# Antibody edits against an Abyssibacter Hpt domain-containing protein

The binder, an antibody Fv, covers a mostly helical surface of an Hpt domain-containing protein from Abyssibacter. Leucines and other nonpolar side chains lie among charged and polar groups, beside a short glycine-aspartate loop. All structures and outcomes here are computed, with nothing measured in an experiment.

Target: MNQQPACDLVALQELLGDASVVQEICRLFLSSSSEARAGMEHHAQTGDDRAFAREAHKLKGICGNVQAIRLRGICEELELSSESLPSRWTRLQPALDRELTLVRGLIKSTVGN

Starting design: VH: EVQLQQSGAELVRPGALVKLSCKASGFTLTSHYTHWVKQRPEQGLELIGWINPGKGKTIYDPKFQDKASITADTSSNTAYLQLSSLTSEDTAVYYCARGPSPKRYYWGQGTTLTVSS VL: DIKMTQSPSSMSASLGESVTITCKASRDHLIPLSWYQQKPWKSPKTLIYYTMYLSDGVPSRFSGSGSGQDYSLTISSLESDDTATYYCLQLTRSSWTFGSGTKLELK

This is the structural model for those sequences.
């Protein structure tokens, strides 16, 4: 039975070979993901599609830094979907928040420890 | 202040051996990675390899495994790049750089090596 | 294993314009990407690390973005001091993969 983690920090450590670099990336994810998530909420409320897409694009990029493949895919759909902003936000926000919570939880246990 | 001071330009003949130096100040080599990079005008930048003396690790890009030897002297806080069996393709500027974090990736000033008959 | 295709190889632009330089990885290797600036006769300097973060002292008119295979560096409001060659870089513990470089000249 194969279960993929919300992000793969073991793979990242093997790839980069330095725990301090991995921890630096993880700390930056925690701050930048909070900023991007708050920005997406704000722009969804004001209806600013371009600004919303810009924040989703930013979050997509930093998901790549921590190998959060599922979360990255949700961000990509939020960025690029042809659905109206209210429609795609309502549809995808629950999955975004679930995956973001999982990724941040794994990262916090790695950085805080 | 972090600095990497490299040795002066070298003019050598084909087939010779050369040893380039990179002296660190403001940090100890044992706590970081020292990378060596080759730059030819039409070829861009290429990694040669790196050393972390504190971890006892040295890594070479496969392209340079039979060309380069990377060492360090922790008592003088100096890293070295030795190049053997020199040819005209070894004519380049060689940089040392402190890693592994790209956030504050400090570069030496470069050493020009010219291999000419 | 990883190949970085950087484009364009050179470009000219006017003061105050915005330009975008791109790097495409041969595969989605999930490796963070950085951007370097090299001015004539000088060693390279880190501009952007881990896709989007500005190195200390780099003006906010530089920005980086991307994910997967496609990455870009955008320079808004070009200044004369921006004349340089720009490189993307993906690095692992054992390998650095540089883009071929983009020469930027101001007209």

Binder residues carry H: for the heavy chain or L: for the light chain, and target residues have no prefix. Numbering is sequential along each chain. Each trial edits the baseline, the best design so far.

## Trial 1: H:K55R + H:P100V

H:K55 in CDR-H2 forms a salt bridge with D18, while H:P100 in CDR-H3 rests against D18 and V21. Predicted binding is far weaker after the edits. No reliable pose emerges, so the cause is uncertain. Arginine keeps the charge, which may point to the loss of proline's rigidity.

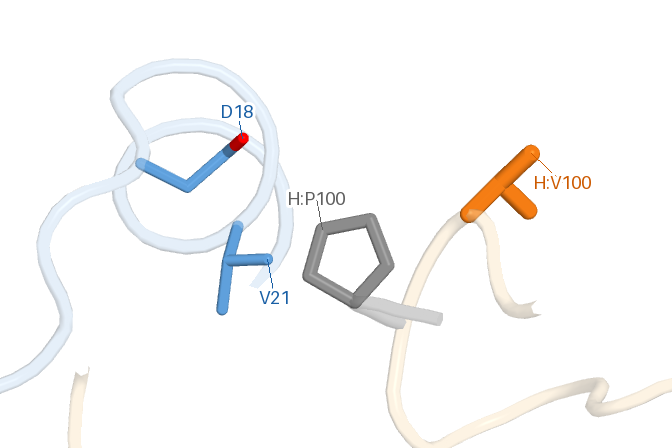
H:P100V is overlaid on the earlier pose near D18 and V21, with the old side chain gray, the new one orange and target residues blue. These views use one predicted model apiece and draw its polar contacts as dashes; the text counts only contacts that most of the models share.

## Trial 2: H:S101R + L:I31Q

H:S101 hydrogen-bonds to E24, and L:I31 in CDR-L1 touches L15. The variant is about level by the score, so the baseline stays. Arginine lies against S20, V21 and E24 without serine's bond, and glutamine still meets L15. Hydrogen bonds to G17 and Q67 disappear elsewhere, perhaps offsetting the added packing.

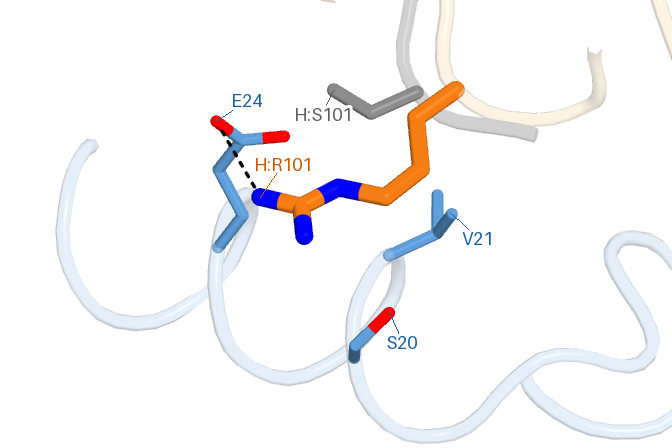
H:S101R is shown with S20, V21 and E24.

## Trial 3: L:Y50W + L:M52T

In CDR-L2, L:Y50 sits against V21, E24, I25 and L28, hydrogen-bonding to E24 and, through its backbone, to N65. L:M52 contacts K58 and I62. This pair is expected to hurt greatly, and the binder cannot be placed with confidence. Tryptophan may be too bulky for the tyrosine site, or threonine too short to replace methionine.

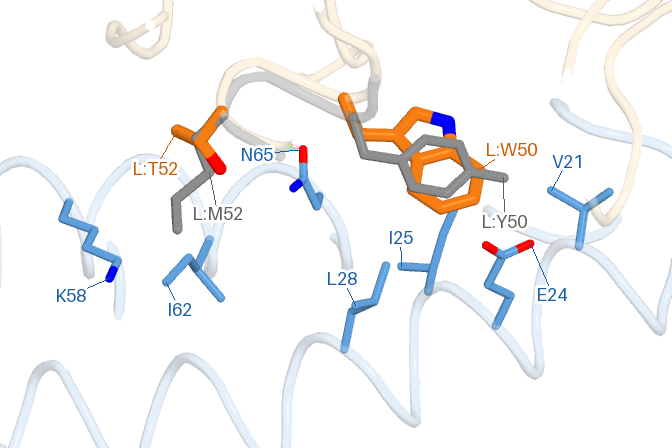
L:Y50W + L:M52T appears with V21, E24, I25, L28, K58, I62 and N65.

## Trial 4: H:Y33R + H:R104Y

H:Y33 in CDR-H1 hydrogen-bonds to D18 and the G17 backbone, whereas H:R104 in CDR-H3 has no stable contact. The variant is superior by the score and becomes the baseline. H:R33 bonds to the backbone of L16 and G17, and H:Y104 grazes E24. Arginine plausibly suits the carbonyls exposed where a helix ends, though either edit could supply the gain.

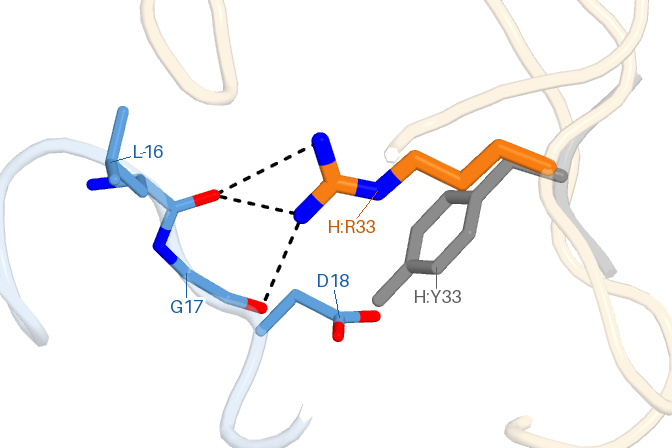
H:Y33R is shown beside L16, G17 and D18.

## Trial 5: H:P100L + L:Y53F

H:P100 contacts D18 and V21. L:Y53 in CDR-L2 lies on L28 and S32, hydrogen-bonding to S32 and the L28 backbone. The result is far inferior by the score. Leucine only brushes L16 and V21, phenylalanine meets L28 and I62 without tyrosine's bonds, and H:R33 loses its bond to G17. Both the missing hydroxyl and a looser CDR-H3 could contribute.

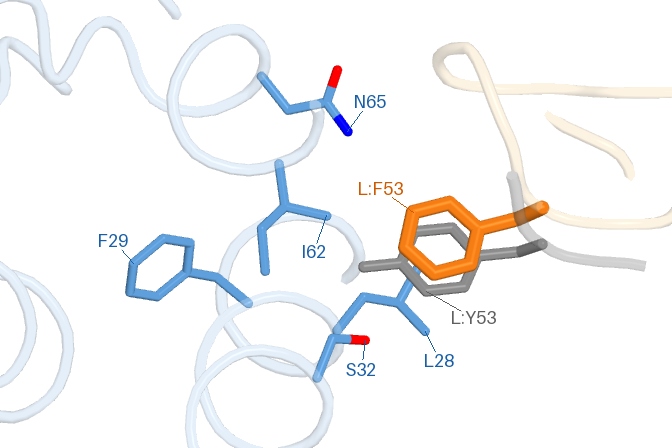
L:Y53F appears among L28, F29, S32, I62 and N65.

## Trial 6: H:P100N + L:Y53W

The same positions change: the proline against D18 and V21, and the tyrosine bonded to L28 and S32. Predicted binding is much weaker, with no dependable pose to inspect. Asparagine may lack the shape and rigidity needed, while tryptophan probably cannot reproduce the hydroxyl's bonding geometry.

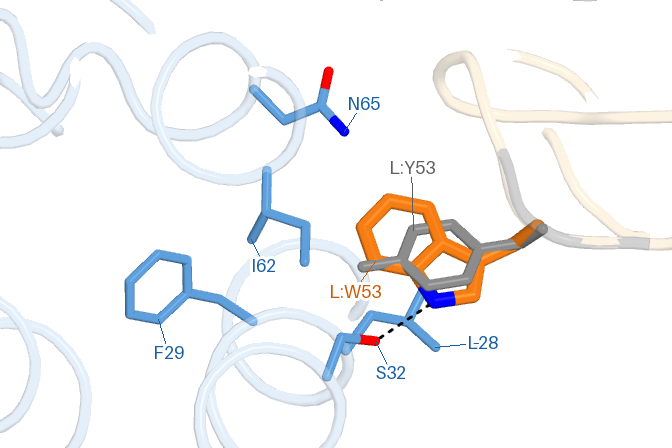
L:Y53W is drawn with L28, F29, S32, I62 and N65.

## Trial 7: H:K103L + L:L30M

H:K103 in CDR-H3 leans on E24. L:L30 in CDR-L1 touches Q67 and I69, and its backbone bonds to Q67. These edits are expected to hurt. Methionine adds contacts with G64 and R72, but H:L103 makes no lasting contact. The bond from H:S101 to E24 and a salt bridge from L:R93 to E14 also go. Removing a positive charge near E24 may cost more than the extra packing returns.

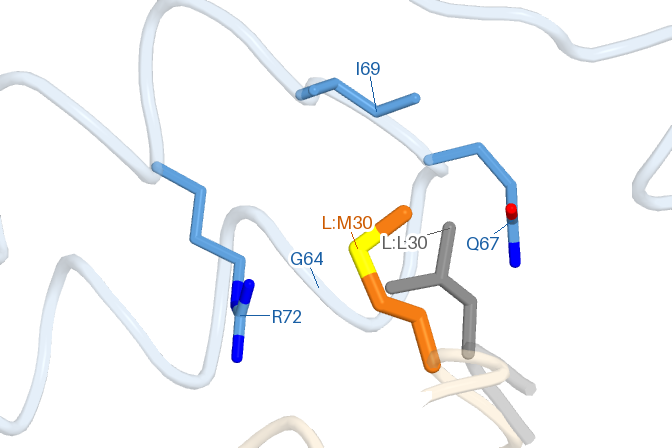
L:L30M is shown with G64, Q67, I69 and R72.

## Trial 8: H:R33H + L:P32G

H:R33 bonds to the backbone of L16 and G17, while L:P32 in CDR-L1 skims I25 and N65. By the score, the variant is inferior. Histidine only grazes D18. Glycine gains a backbone bond to N65, but L:T51 loses its bond there and L:L30 its bond to Q67. Histidine's shorter reach and a more flexible CDR-L1 are both plausible causes.

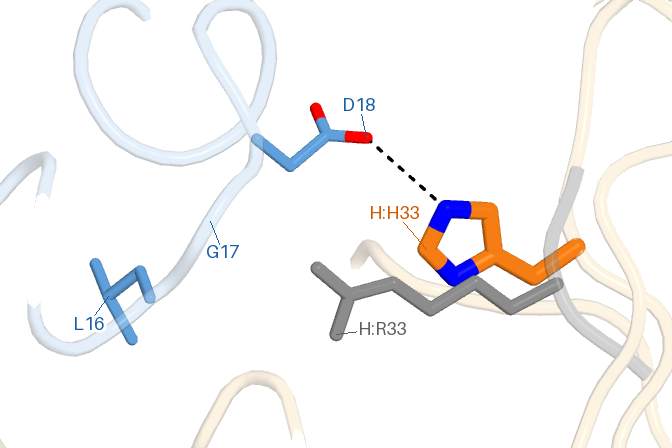
H:R33H appears beside L16, G17 and D18.

## Trial 9: L:P32I + L:T92L

L:P32 makes only glancing contact with I25 and N65, and L:T92 in CDR-L3 rests on L15. Predicted binding is stronger, and both edits enter the baseline. Isoleucine reaches L12, L15, L16, I25 and N65, while L:L92 stays on L15. L:L30 shifts onto A11, L12 and L15, giving up I69 and its bond to Q67. Fuller burial of this nonpolar patch likely explains the pair's gain.

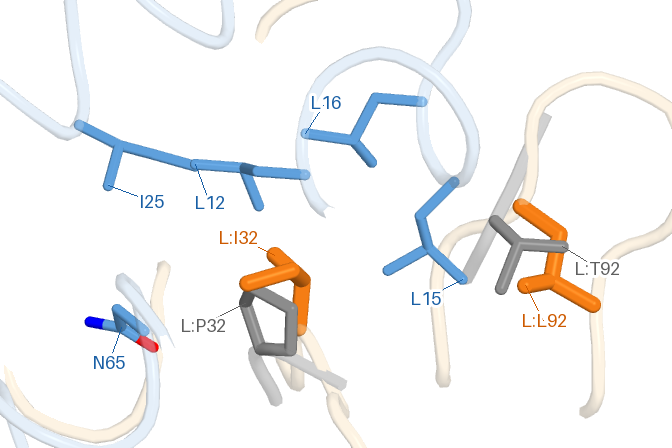
L:P32I + L:T92L is shown with L12, L15, L16, I25 and N65.

## Trial 10: L:Y50N + L:L91R

L:Y50 covers V21, E24, I25 and L28 and bonds to E24 and N65, while L:L91 in CDR-L3 touches L16. The pair is expected to hurt severely. No trustworthy pose is available, but asparagine presumably leaves the ring's space unfilled, and arginine may force a charge against nonpolar L16.

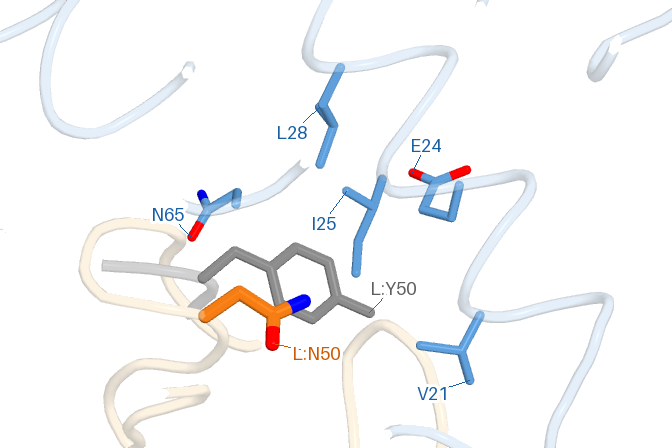
L:Y50N is drawn with V21, E24, I25, L28 and N65.

## Trial 11: L:Y53F + L:S95H

L:Y53 bonds to L28 and S32 and also touches I62 in this baseline. L:S95 in CDR-L3 has no regular target partner. Predicted binding is far weaker. Phenylalanine retains the packing but not the hydrogen bonds, histidine stays out of contact, and H:R33 loses its bond to L16. The missing hydroxyl is the likeliest cause, although an indirect effect of L:S95H remains possible.

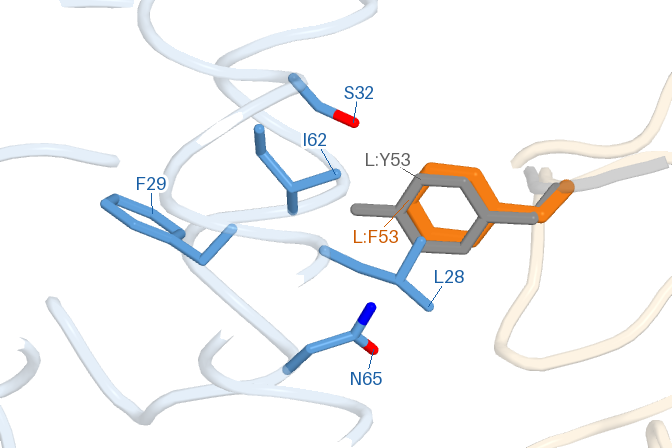
L:Y53F is shown with L28, F29, S32, I62 and N65.

## Trial 12: L:I32G + L:Y53F

L:I32 contacts L12, L15, L16, I25 and N65, and L:Y53 bonds to L28 and S32. This variant is far inferior by the score. Glycine holds none of isoleucine's contacts, and phenylalanine again packs without bonding. L:I31 takes over L12 and L15 from L:L30, suggesting a loop rearrangement that cannot make up for the losses.

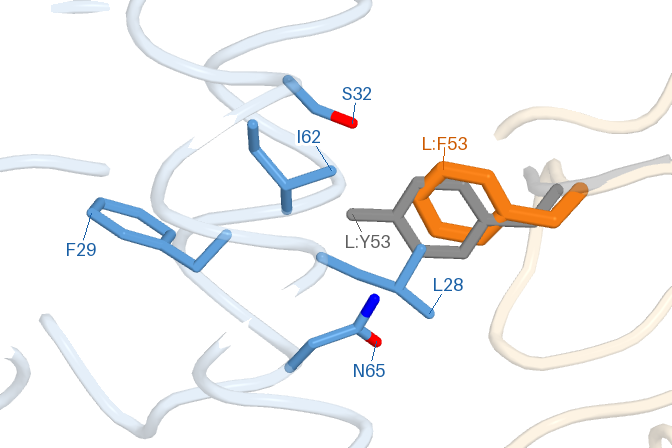
L:Y53F appears near L28, F29, S32, I62 and N65.

## Trial 13: L:I31Y + L:Y53K

L:I31 just brushes N65, whereas L:Y53 bonds to L28 and S32 and touches I62. The edits are expected to hurt considerably. L:Y31 remains marginal, lysine scarcely reaches L28, and H:R33 loses its backbone bonds. A flexible, charged chain is probably a poor substitute for a ring on this largely nonpolar surface.

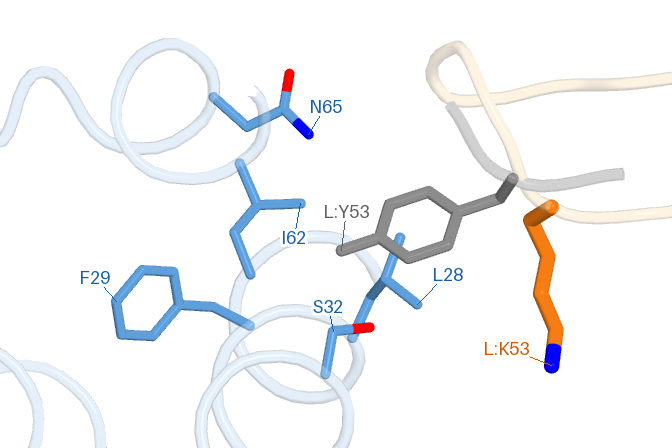
L:Y53K is drawn among L28, F29, S32, I62 and N65.

## Trial 14: H:Y105G + L:S94N

Neither H:Y105 in CDR-H3 nor L:S94 in CDR-L3 touches the target consistently. The pair is expected to help and is carried into the baseline. The new residues also lack stable contacts, so the contacts do not explain the gain.

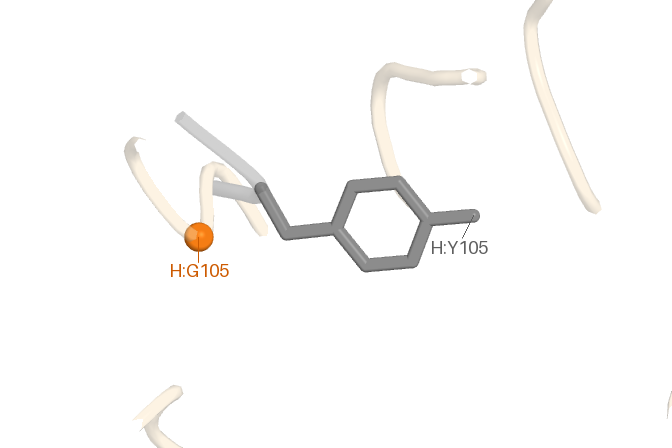
H:Y105G is shown with no target residue near enough to draw.

## Trial 15: H:S101Y + L:I31Q

H:S101 hydrogen-bonds to E24, and L:I31 lightly touches N65. Predicted binding becomes much weaker. Tyrosine trades the E24 bond for packing and hydrogen bonds to the backbone of S20 and V21, while glutamine grazes L15 and N65. H:R33 loses its bonds to L16 and G17. Since L:I31Q with H:S101R is about neutral on an earlier baseline, the rigid ring is a likelier cause than size or the lost E24 bond alone.

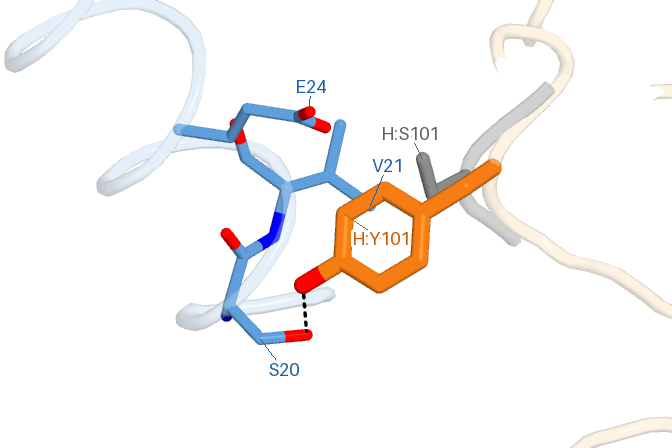
H:S101Y appears with S20, V21 and E24.

## Trial 16: L:L30F + L:Y53L

L:L30 lies against A11, L12, L15, N65 and Q67, and L:Y53 bonds to L28 and S32. By the score, the result is greatly inferior. Phenylalanine gives up A11 and L12, leucine keeps only packing against L28, and the H:R33 backbone bonds vanish. The loss may reflect both a poorer fit near L12 and the absent tyrosine hydroxyl.

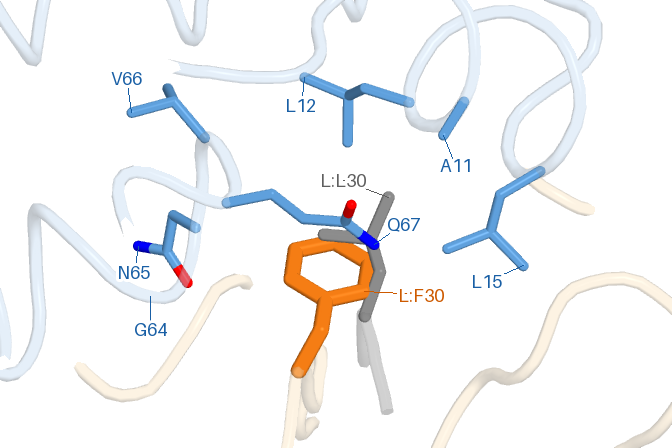
L:L30F is shown with A11, L12, L15, G64, N65, V66 and Q67.

## Trial 17: H:R33I + L:L91V

H:R33 bonds to the backbone of L16 and G17, and L:L91 rests against L16. Predicted binding is far weaker with these edits. Valine still meets L16, but isoleucine only skims D18, and L:Y53 loses its bond to L28. New backbone bonds from L:R93 and L:N94 to L16 apparently do not make up for losing arginine's hydrogen-bond donors.

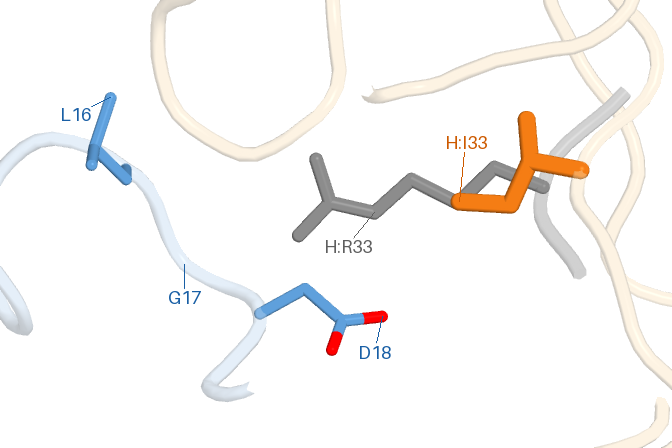
H:R33I is drawn beside L16, G17 and D18.

## The combined edits

The best design comes from trial 14 and carries H:Y33R + H:R104Y + H:Y105G + L:P32I + L:T92L + L:S94N. It is far superior to the start by the score, and its interface is predicted with confidence.

Final design: VH: EVQLQQSGAELVRPGALVKLSCKASGFTLTSHRTHWVKQRPEQGLELIGWINPGKGKTIYDPKFQDKASITADTSSNTAYLQLSSLTSEDTAVYYCARGPSPKYGYWGQGTTLTVSS VL: DIKMTQSPSSMSASLGESVTITCKASRDHLIILSWYQQKPWKSPKTLIYYTMYLSDGVPSRFSGSGSGQDYSLTISSLESDDTATYYCLQLLRNSWTFGSGTKLELK

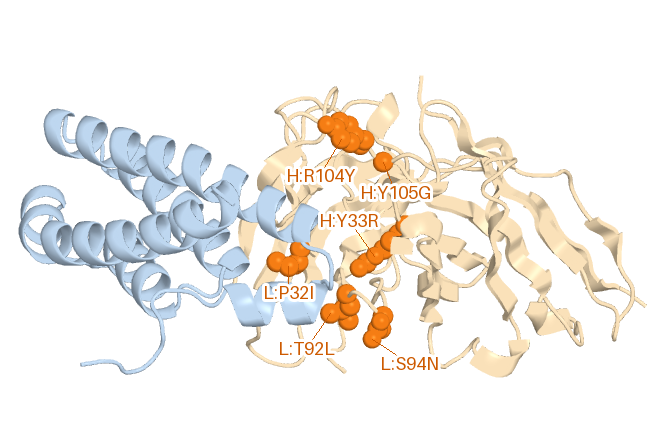
The final complex shows the target in pale blue, the binder in pale orange and the side chains changed from the start as orange spheres.

## What this target wants

The predictions favor an interface carried mostly by the light chain, though edits always come in pairs, so preferences at single positions are inferred. Tyrosines at L:50 and L:53 combine ring packing around L28 with hydrogen bonds to E24, S32 and the L28 backbone, while L:M52 covers K58 and I62. Branched nonpolar side chains, as in L:L30, L:I32, L:L91 and L:L92, suit the patch formed by L12, L15 and L16.

Around that core, the predictions favor a long hydrogen-bond donor, H:R33, at the backbone of L16 and G17, with H:P100 against D18 and V21 and H:S101 near E24. Salt bridges from L:D28 to R72 and L:R93 to E14, and a hydrogen bond from framework L:S65 to H57, complete the modelled interface.

They argue against replacing L:Y50, H:P100 or L:Y53, the last even with phenylalanine. Shorter side chains at H:33, glycine at L:32, a positive charge at L:91 and aromatic rings at H:101 or L:30 also appear in variants with weaker predicted binding.